# Nanobody mutations at the interface with Apoptosis inhibitor 5

The target was Apoptosis inhibitor 5.

Target sequence: MPTVEELYRNYGILADATETAGQHKDAYQAILDGVKGGAKEKRLAAQFIPKFFKHFPELADSAINAQLDLCEDEDVSVRIRTFVGL

Starting nanobody, numbered sequentially along the chain: QVQLVESVGGLVQPGDSLRLSCAASGPTFSDYNMAWFRQVPGKEREFVSHIFRDGMTRYADSVEGRFTISRDSAKRTVYLQMNTLAPEDTAAYYCAAIRGGKGPYFEAEDYDSWGQGTLVTVSS

Modelled complex:
């Protein structure tokens, strides 16, 4: 469902918001949904999820579960990217 | 409003490398996300690469692994390192910019400022 383009778009919303990133819960949720994508989407999600984690305490459990799922992924490049990000 | 000027392109052989630069003038270079697009006559401008203000990058599938975008805030310059060039990379290359917070991104119509373009030719 989330494409590579959508993941980068939502990343841009969060990165441009800087200190107010927490006001963009829907953008962070879209990034979390990247764990449901293909290998490219999962690699991006693994990279993006930890970068804005501190801004979303209300989604912390979801983010931790998403990163744990990525650590167990069948694709070695996804597992490596996830490990480096956390 | 930022003004963008690309370096001179060139004629190269397949397999060669070429580095383009884009000098930005005007205030607040650090406020801009930067990108490269390219255009073959008769076609629409094609996304090549984007670098966010925080340094995160995106590449078109056709260039990923061969091209590297970077920026140097002290020199107010964005670069495109193009390795392993092939004839299909022949195009006019354009530097583009959009201020942070204005998104969306990655389509030519999203960007506010453009350079004049510089021709890169990869002979066959």
């Amino acid at each position: 469902m989330p494409t590579v383009e959508e993941l980068y778009r939502n990343y841009g919303i969060l990165a441009d918001a800087t200190e107010t990133a927490g006001q963009h819960k829907d953008a962070y949720q879209a990034i979390l949904d990247g764990v449901k994508g293909g290998a490219k989407e999962k690699r991006l999600a693994a990279q993006f999820i930890p970068k804005f984690f501190k801004h979303f305490p209300e989604l912390a459990d979801s983010a931790i579960n998403a990163q744990l799922d990525l650590c167990e992924d069948e694709d070695v490049s996804v597992r490596i990217r996830t490990f480096v990000g956390l | 409003q930022v003004q963008l000027v690309e370096s001179v392109g060139g004629l190269v052989q397949p397999g060669d490398s070429l580095r383009l630069s884009c000098a930005a003038s005007g205030p607040t270079f650090s406020d801009y996300n930067m990108a490269w697009f390219r255009q073959v006559p008769g076609k629409e401008r094609e996304f090549v690469s984007h670098i966010f203000r925080d340094g995160m990058t995106r590449y078109a599938d056709s260039v990923e692994g061969r091209f590297t975008i970077s920026r140097d805030s002290a020199k107010r310059t964005v670069y495109l390192q193009m390795n392993t060039l092939a004839p299909e990379d022949t195009a006019a290359y354009y530097c583009a910019a959009i201020r942070g917070g204005k998104g969306p991104y990655f389509e030519a119509e999203d960007y506010d400022s453009w350079g004049q373009g510089t021709l890169v030719t990869v002979s066959s």

All structures and effects reported here were computed with a structural model and remain unverified by experiment.

## Position 106 in CDR3

The nanobody mutation Phe106Tyr left the modelled interaction essentially unchanged relative to the reference, the best design so far, which here was the starting nanobody. Phe106 had packed against target Tyr8, whereas the tyrosine only grazed target Glu5 and Arg9. An unfavorable approach between binder Glu107 and target Glu5, both negatively charged, also disappeared. The loss and the relief may have offset each other, and the mutation was not kept.

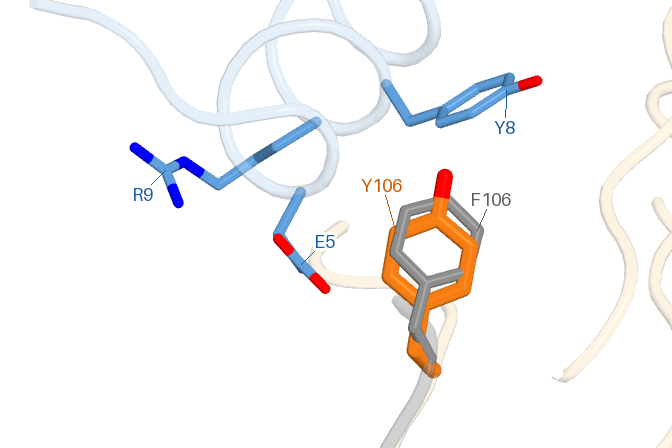
Phe106Tyr beside target Glu5, Tyr8 and Arg9, with the old side chain in gray, the new one in orange and target residues in blue. Dashes in these pictures mark polar contacts in a single prediction; some don't hold up in repeat predictions, and the text doesn't count them.

## CDR2 positions 52 and 54, with CDR3 sites

Phe52Ile/Gly100His was predicted to impair binding severely. In the reference, Phe52 of CDR2 lay against target Tyr11 and Gly12, and Gly100 of CDR3 brushed target Asp16. A glycine leaves a helix surface open to a flat ring, which branched isoleucine may cover poorly. The model could not place the mutant reliably, however, and either mutation could have been responsible.

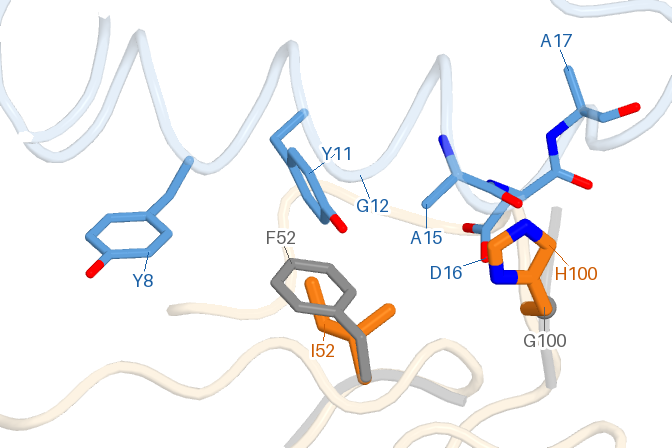
Phe52Ile/Gly100His laid onto the reference pose, near target Tyr8, Tyr11, Gly12 and Asp16.

With Asp54Tyr/Phe106Leu, the modelled interaction became much weaker. Binder Asp54 had packed against target Tyr11, hydrogen-bonded to it and formed a salt bridge with target Lys51. Tyrosine cannot supply that charge, and leucine removed the ring that met target Tyr8. No dependable pose emerged to separate the two effects.

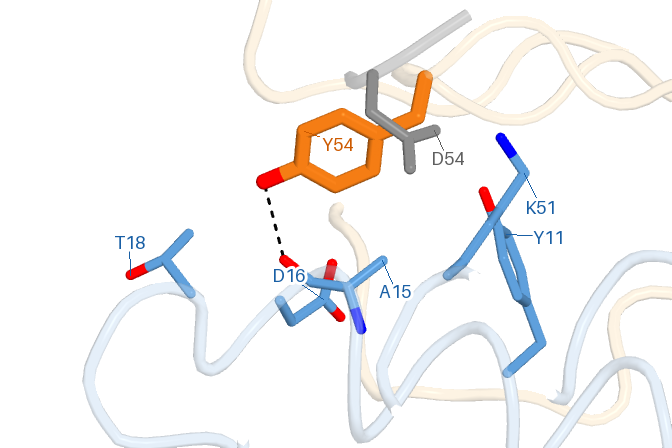
Asp54Tyr with target Tyr11, Ala15, Asp16, Thr18 and Lys51.

A large predicted loss of binding followed Phe52Ile/Glu107Asp. Aspartate shortened the CDR3 side chain near target Glu5 but kept its negative charge, while isoleucine again replaced the ring over target Tyr11 and Gly12. The binding geometry was uncertain. Because this and the earlier double mutant shared Phe52Ile, suspicion fell on that mutation, although it was not tested alone.

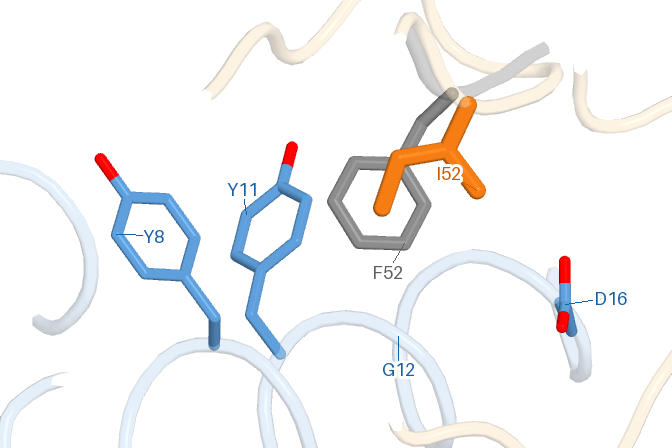
Phe52Ile laid onto the reference pose, facing target Tyr8, Tyr11, Gly12 and Asp16.

Phe52Ile/Asp54Met also made the modelled interaction far weaker, leaving no credible pose. Both original side chains had rested on target Tyr11. Methionine can pack against an aromatic ring, but it is a poor hydrogen-bond partner and cannot form a salt bridge with target Lys51. The mutant therefore probably disturbed both the packing and the polar contacts of this patch.

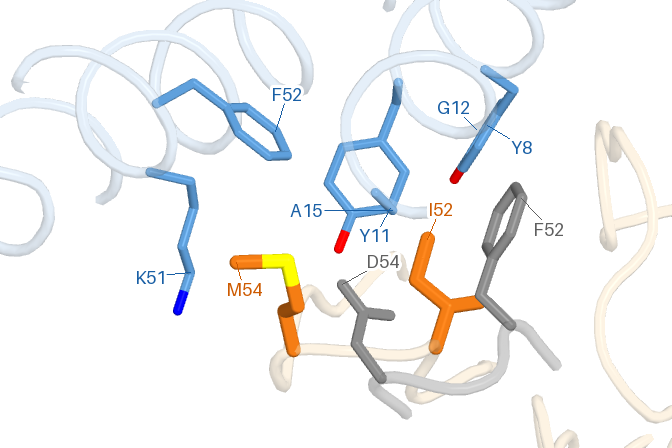
Asp54Met and Phe52Ile among target Tyr8, Tyr11, Gly12, Ala15 and Lys51.

The Asp54Gly/Phe106Met mutant was expected to bind much less well than the reference. Glycine offered no side chain to target Tyr11 or Lys51, and flexible methionine replaced the ring against target Tyr8. The model found no convincing arrangement. Crowding at position 54 was an unlikely cause with glycine, which pointed to the missing carboxylate, the change at 106, or both.

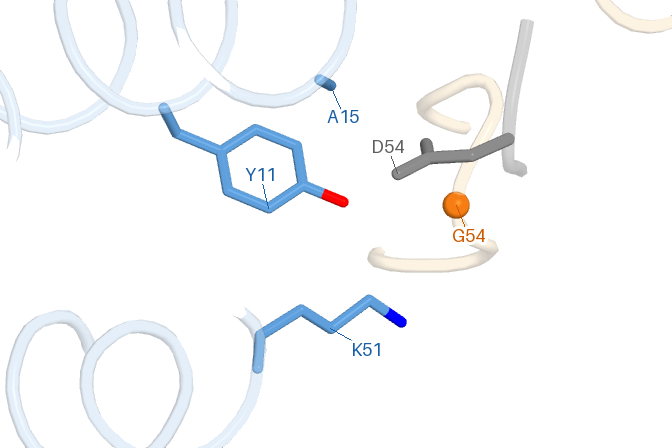
Asp54Gly near target Tyr11, Ala15 and Lys51.

Asp54Trp alone was predicted to impair binding sharply. The mutant could not be positioned with confidence, showing that a change at this site was enough to unsettle the modelled complex. Large, flexible and minimal replacements had now all fared badly, and all lacked a carboxylate. The simplest inference was that the site needed an acidic group to engage target Tyr11 and Lys51 together.

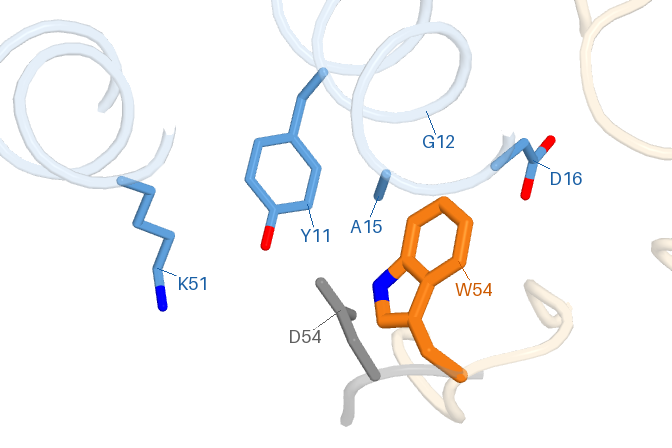
Asp54Trp with target Tyr11, Gly12, Ala15, Asp16 and Lys51.

## Positions 58 and 105 along the target's first helix

Arg58Tyr made the modelled interaction much stronger. Like the arginine, the new CDR2 tyrosine packed against target Glu5 and Tyr8, so the visible gains lay elsewhere. Binder Phe52 and Met56 now also reached target Tyr8, and binder Tyr105 packed against target Arg9. A rigid ring may have seated the nanobody more snugly around Tyr8 than the flexible arginine had. This mutant became the reference.

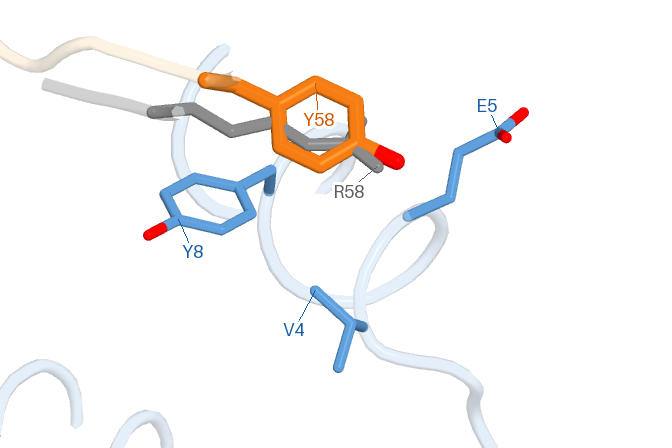
Arg58Tyr beside target Val4, Glu5 and Tyr8.

For Tyr58Ser/Tyr105Trp, the modelled interaction was far weaker than for the new reference. There, Tyr105 of CDR3 had packed against target Arg9 and Gly12 and made hydrogen bonds to Arg9, the Gly12 backbone and Asp16. Tryptophan is bulkier and has no hydroxyl, while serine is probably too small to cover target Glu5 and Tyr8. With no trustworthy pose, the damage could not be apportioned.

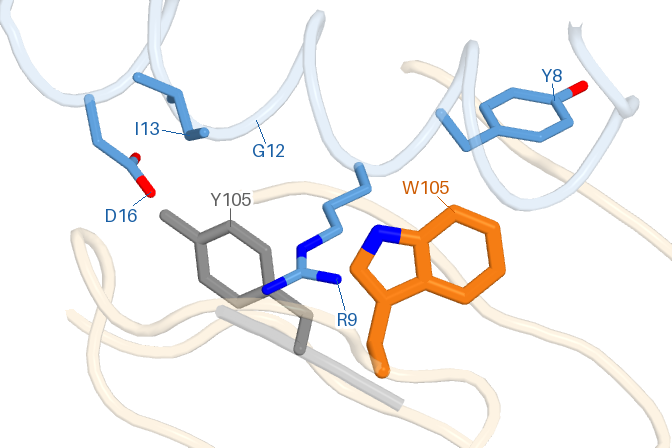
Tyr105Trp near target Tyr8, Arg9, Gly12, Ile13 and Asp16.

Tyr58Ile/Tyr105Phe was predicted to impair binding heavily. Ile58 still touched target Tyr8 but no longer Glu5. Phe105 packed against target Tyr8 and Arg9, without the tyrosine's hydrogen bonds or its contact with Gly12. Binder Phe52 and Met56 lost their packing on target Tyr8, and binder Phe106 lost target Arg9. Hydrophobic contact alone seemed insufficient to replace this pair of tyrosines, though their separate contributions were unresolved.

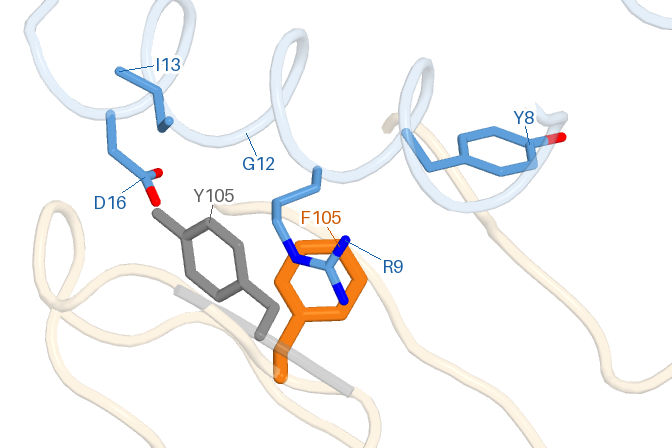
Tyr105Phe with target Tyr8, Arg9, Gly12, Ile13 and Asp16.

## CDR3 from position 100 onward, with CDR2 sites

Phe52Leu/Gly100Tyr weakened the modelled interaction greatly, and the mutant's placement was unreliable. In the reference, Phe52 spanned target Tyr8, Tyr11 and Gly12. Leucine, like isoleucine, kept the hydrophobic character but lacked the flat face, consistent with a need for a ring. A bulky tyrosine at position 100, close to target Asp16, could also have contributed.

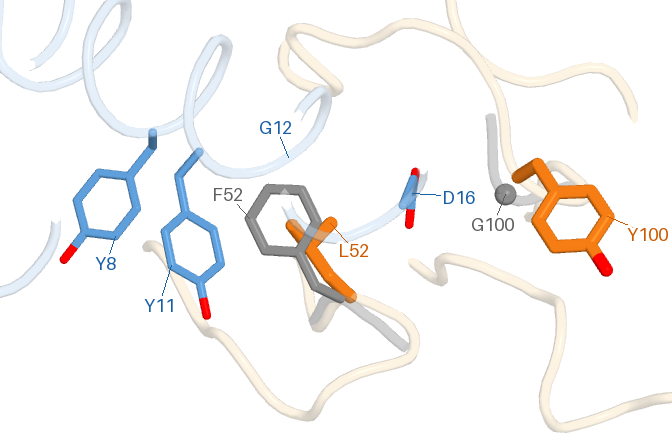
Phe52Leu/Gly100Tyr laid onto the reference pose, near target Tyr8, Tyr11, Gly12 and Asp16.

The single mutation Phe106Arg was predicted to impair binding substantially. Phe106 had packed against target Glu5, Tyr8 and Arg9, whereas the arginine made no lasting contact with the target. Binder Arg53 and Tyr105 lost backbone hydrogen bonds with target Asp16 and Arg9, respectively, and binder Met56 left target Tyr8. A backbone hydrogen bond gained between binder Thr57 and target Tyr8 did not compensate. Given the earlier tolerance of tyrosine, this site appeared to prefer an aromatic ring, despite the nearby acidic Glu5.

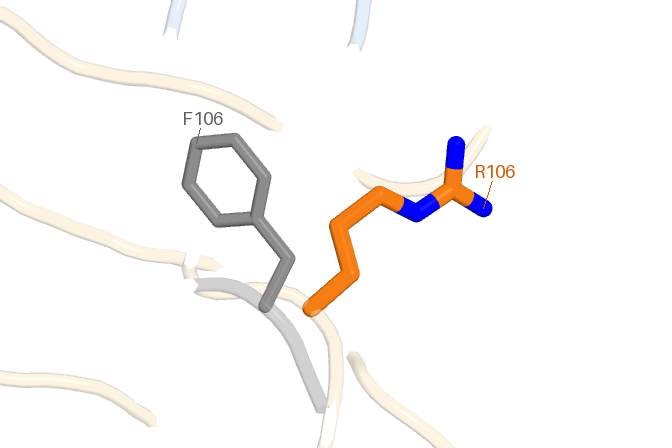
Phe106Arg with the reference nanobody laid onto the new pose, where no target residue is close enough to be drawn.

Gly100Thr/Pro104Val was predicted to improve binding. Thr100 packed against target Asp16, which the glycine had only skimmed. Val104 gave up the proline's contact with target Arg9, and binder Arg53 lost a salt bridge that it had made with target Asp16 in the reference. A small side chain at 100 may have filled a gap, or removing proline may have let the loop settle differently. The contacts did not fully explain the gain, and both mutations were carried into the new reference.

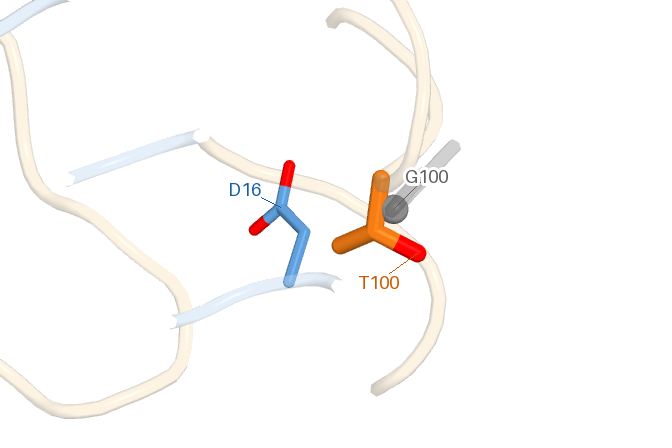
Gly100Thr next to target Asp16.

On this background, Asp54Trp/Lys102Tyr gave a much weaker modelled interaction and no well-defined pose. Lys102 of CDR3 had made no consistent contact with the target, while Asp54 had still engaged target Tyr11 and Lys51. Since Asp54Trp had already been damaging by itself, it was the likelier cause, and little could be concluded about position 102.

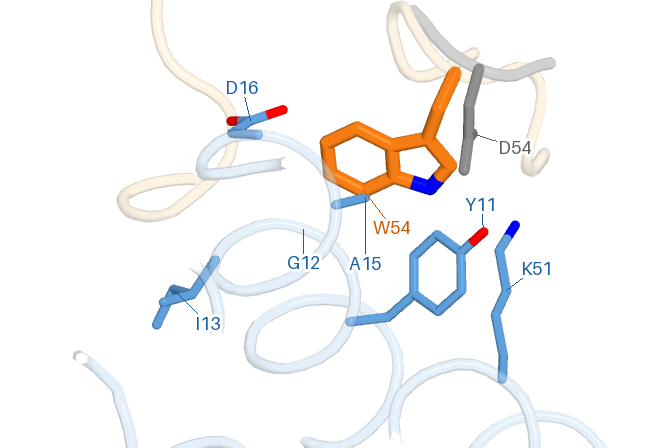
Asp54Trp laid onto the reference pose, with target Tyr11, Gly12, Ala15, Asp16 and Lys51.

Predicted binding was badly impaired by Gly101Val/Phe106Leu. The backbone of Gly101 had hydrogen-bonded to target Asp16, and branched valine may have restricted the loop shape needed for that bond. Leucine also removed the ring lying against target Glu5, Tyr8 and Arg9. Both explanations remained tentative because the model did not settle on a binding mode.

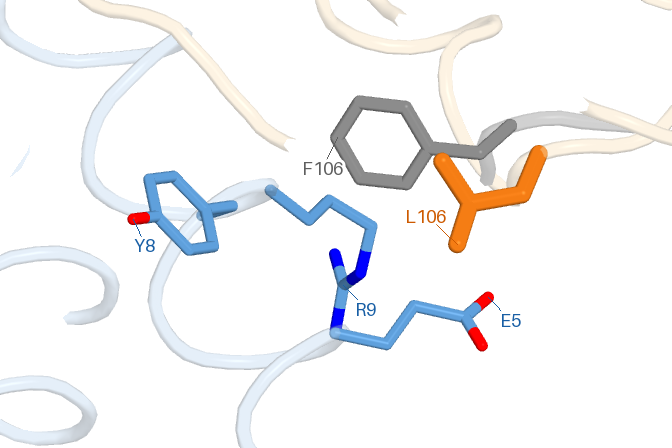
Phe106Leu laid onto the reference pose, beside target Glu5, Tyr8 and Arg9.

With Gly103Thr/Glu109Ser, the modelled interaction became stronger. Thr103 packed against target Arg9, where the glycine had made no stable contact, and position 109 had no persistent target partner before or after. Framework Asp61 regained a salt bridge with target Lys40, seen in the starting design, and binder Glu107 no longer lay close to target Glu5. Added packing and reduced negative charge on CDR3 could each have helped. Both mutations were kept.

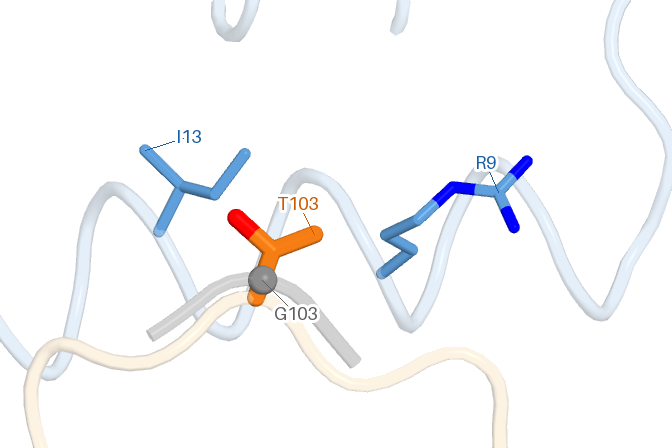
Gly103Thr near target Arg9 and Ile13.

## The assembled interface

The best design overall carried Arg58Tyr/Gly100Thr/Gly103Thr/Pro104Val/Glu109Ser. Its modelled interaction was much stronger than that of the starting nanobody, and its interface was predicted with confidence.

Final nanobody: QVQLVESVGGLVQPGDSLRLSCAASGPTFSDYNMAWFRQVPGKEREFVSHIFRDGMTYYADSVEGRFTISRDSAKRTVYLQMNTLAPEDTAAYYCAAIRTGKTVYFEASDYDSWGQGTLVTVSS

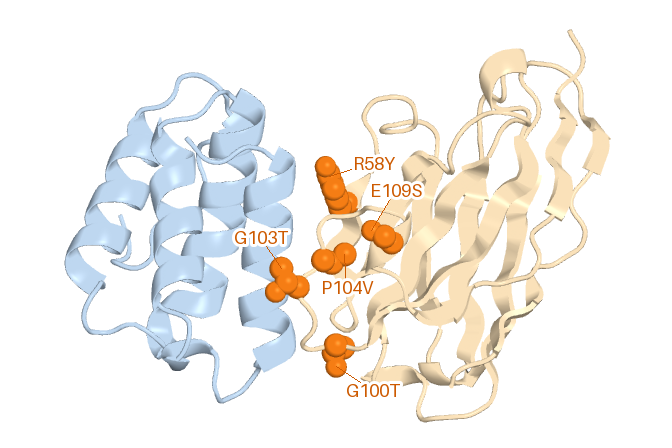
The whole final complex, with the target in pale blue, the nanobody in pale orange and side chains that differ from the start as orange spheres.

## What the target asked of a binder

The predictions favored aromatic packing around target Tyr8 and Tyr11. In the final design, binder Phe52 covered target Tyr8, Tyr11 and Gly12, Tyr58 covered Val4, Glu5 and Tyr8, and Phe106 covered Glu5, Tyr8 and Arg9. Binder Met56 joined this cluster and also reached target Phe48. The preference for a ring was clearest at 58 and 106, where single mutations tested it. Support for Phe52, and for Tyr105 against target Arg9, came only from double mutants.

At the polar sites, the predictions favored aspartate at binder position 54, paired with target Tyr11 and Lys51. Target Asp16 formed hydrogen bonds with binder Asn33, Arg53 and the Gly101 backbone, and binder Asp61 paired with target Lys40. Compact threonines at binder positions 100 and 103 added packing against target Asp16 and Arg9, although each arrived with a second mutation.

The predictions argued against removing the carboxylate at 54 or placing arginine at 106. Less directly, they disfavored non-aromatic side chains at 52, 58 and 106, replacement of Tyr105 or Gly101, and bulky rings at 100.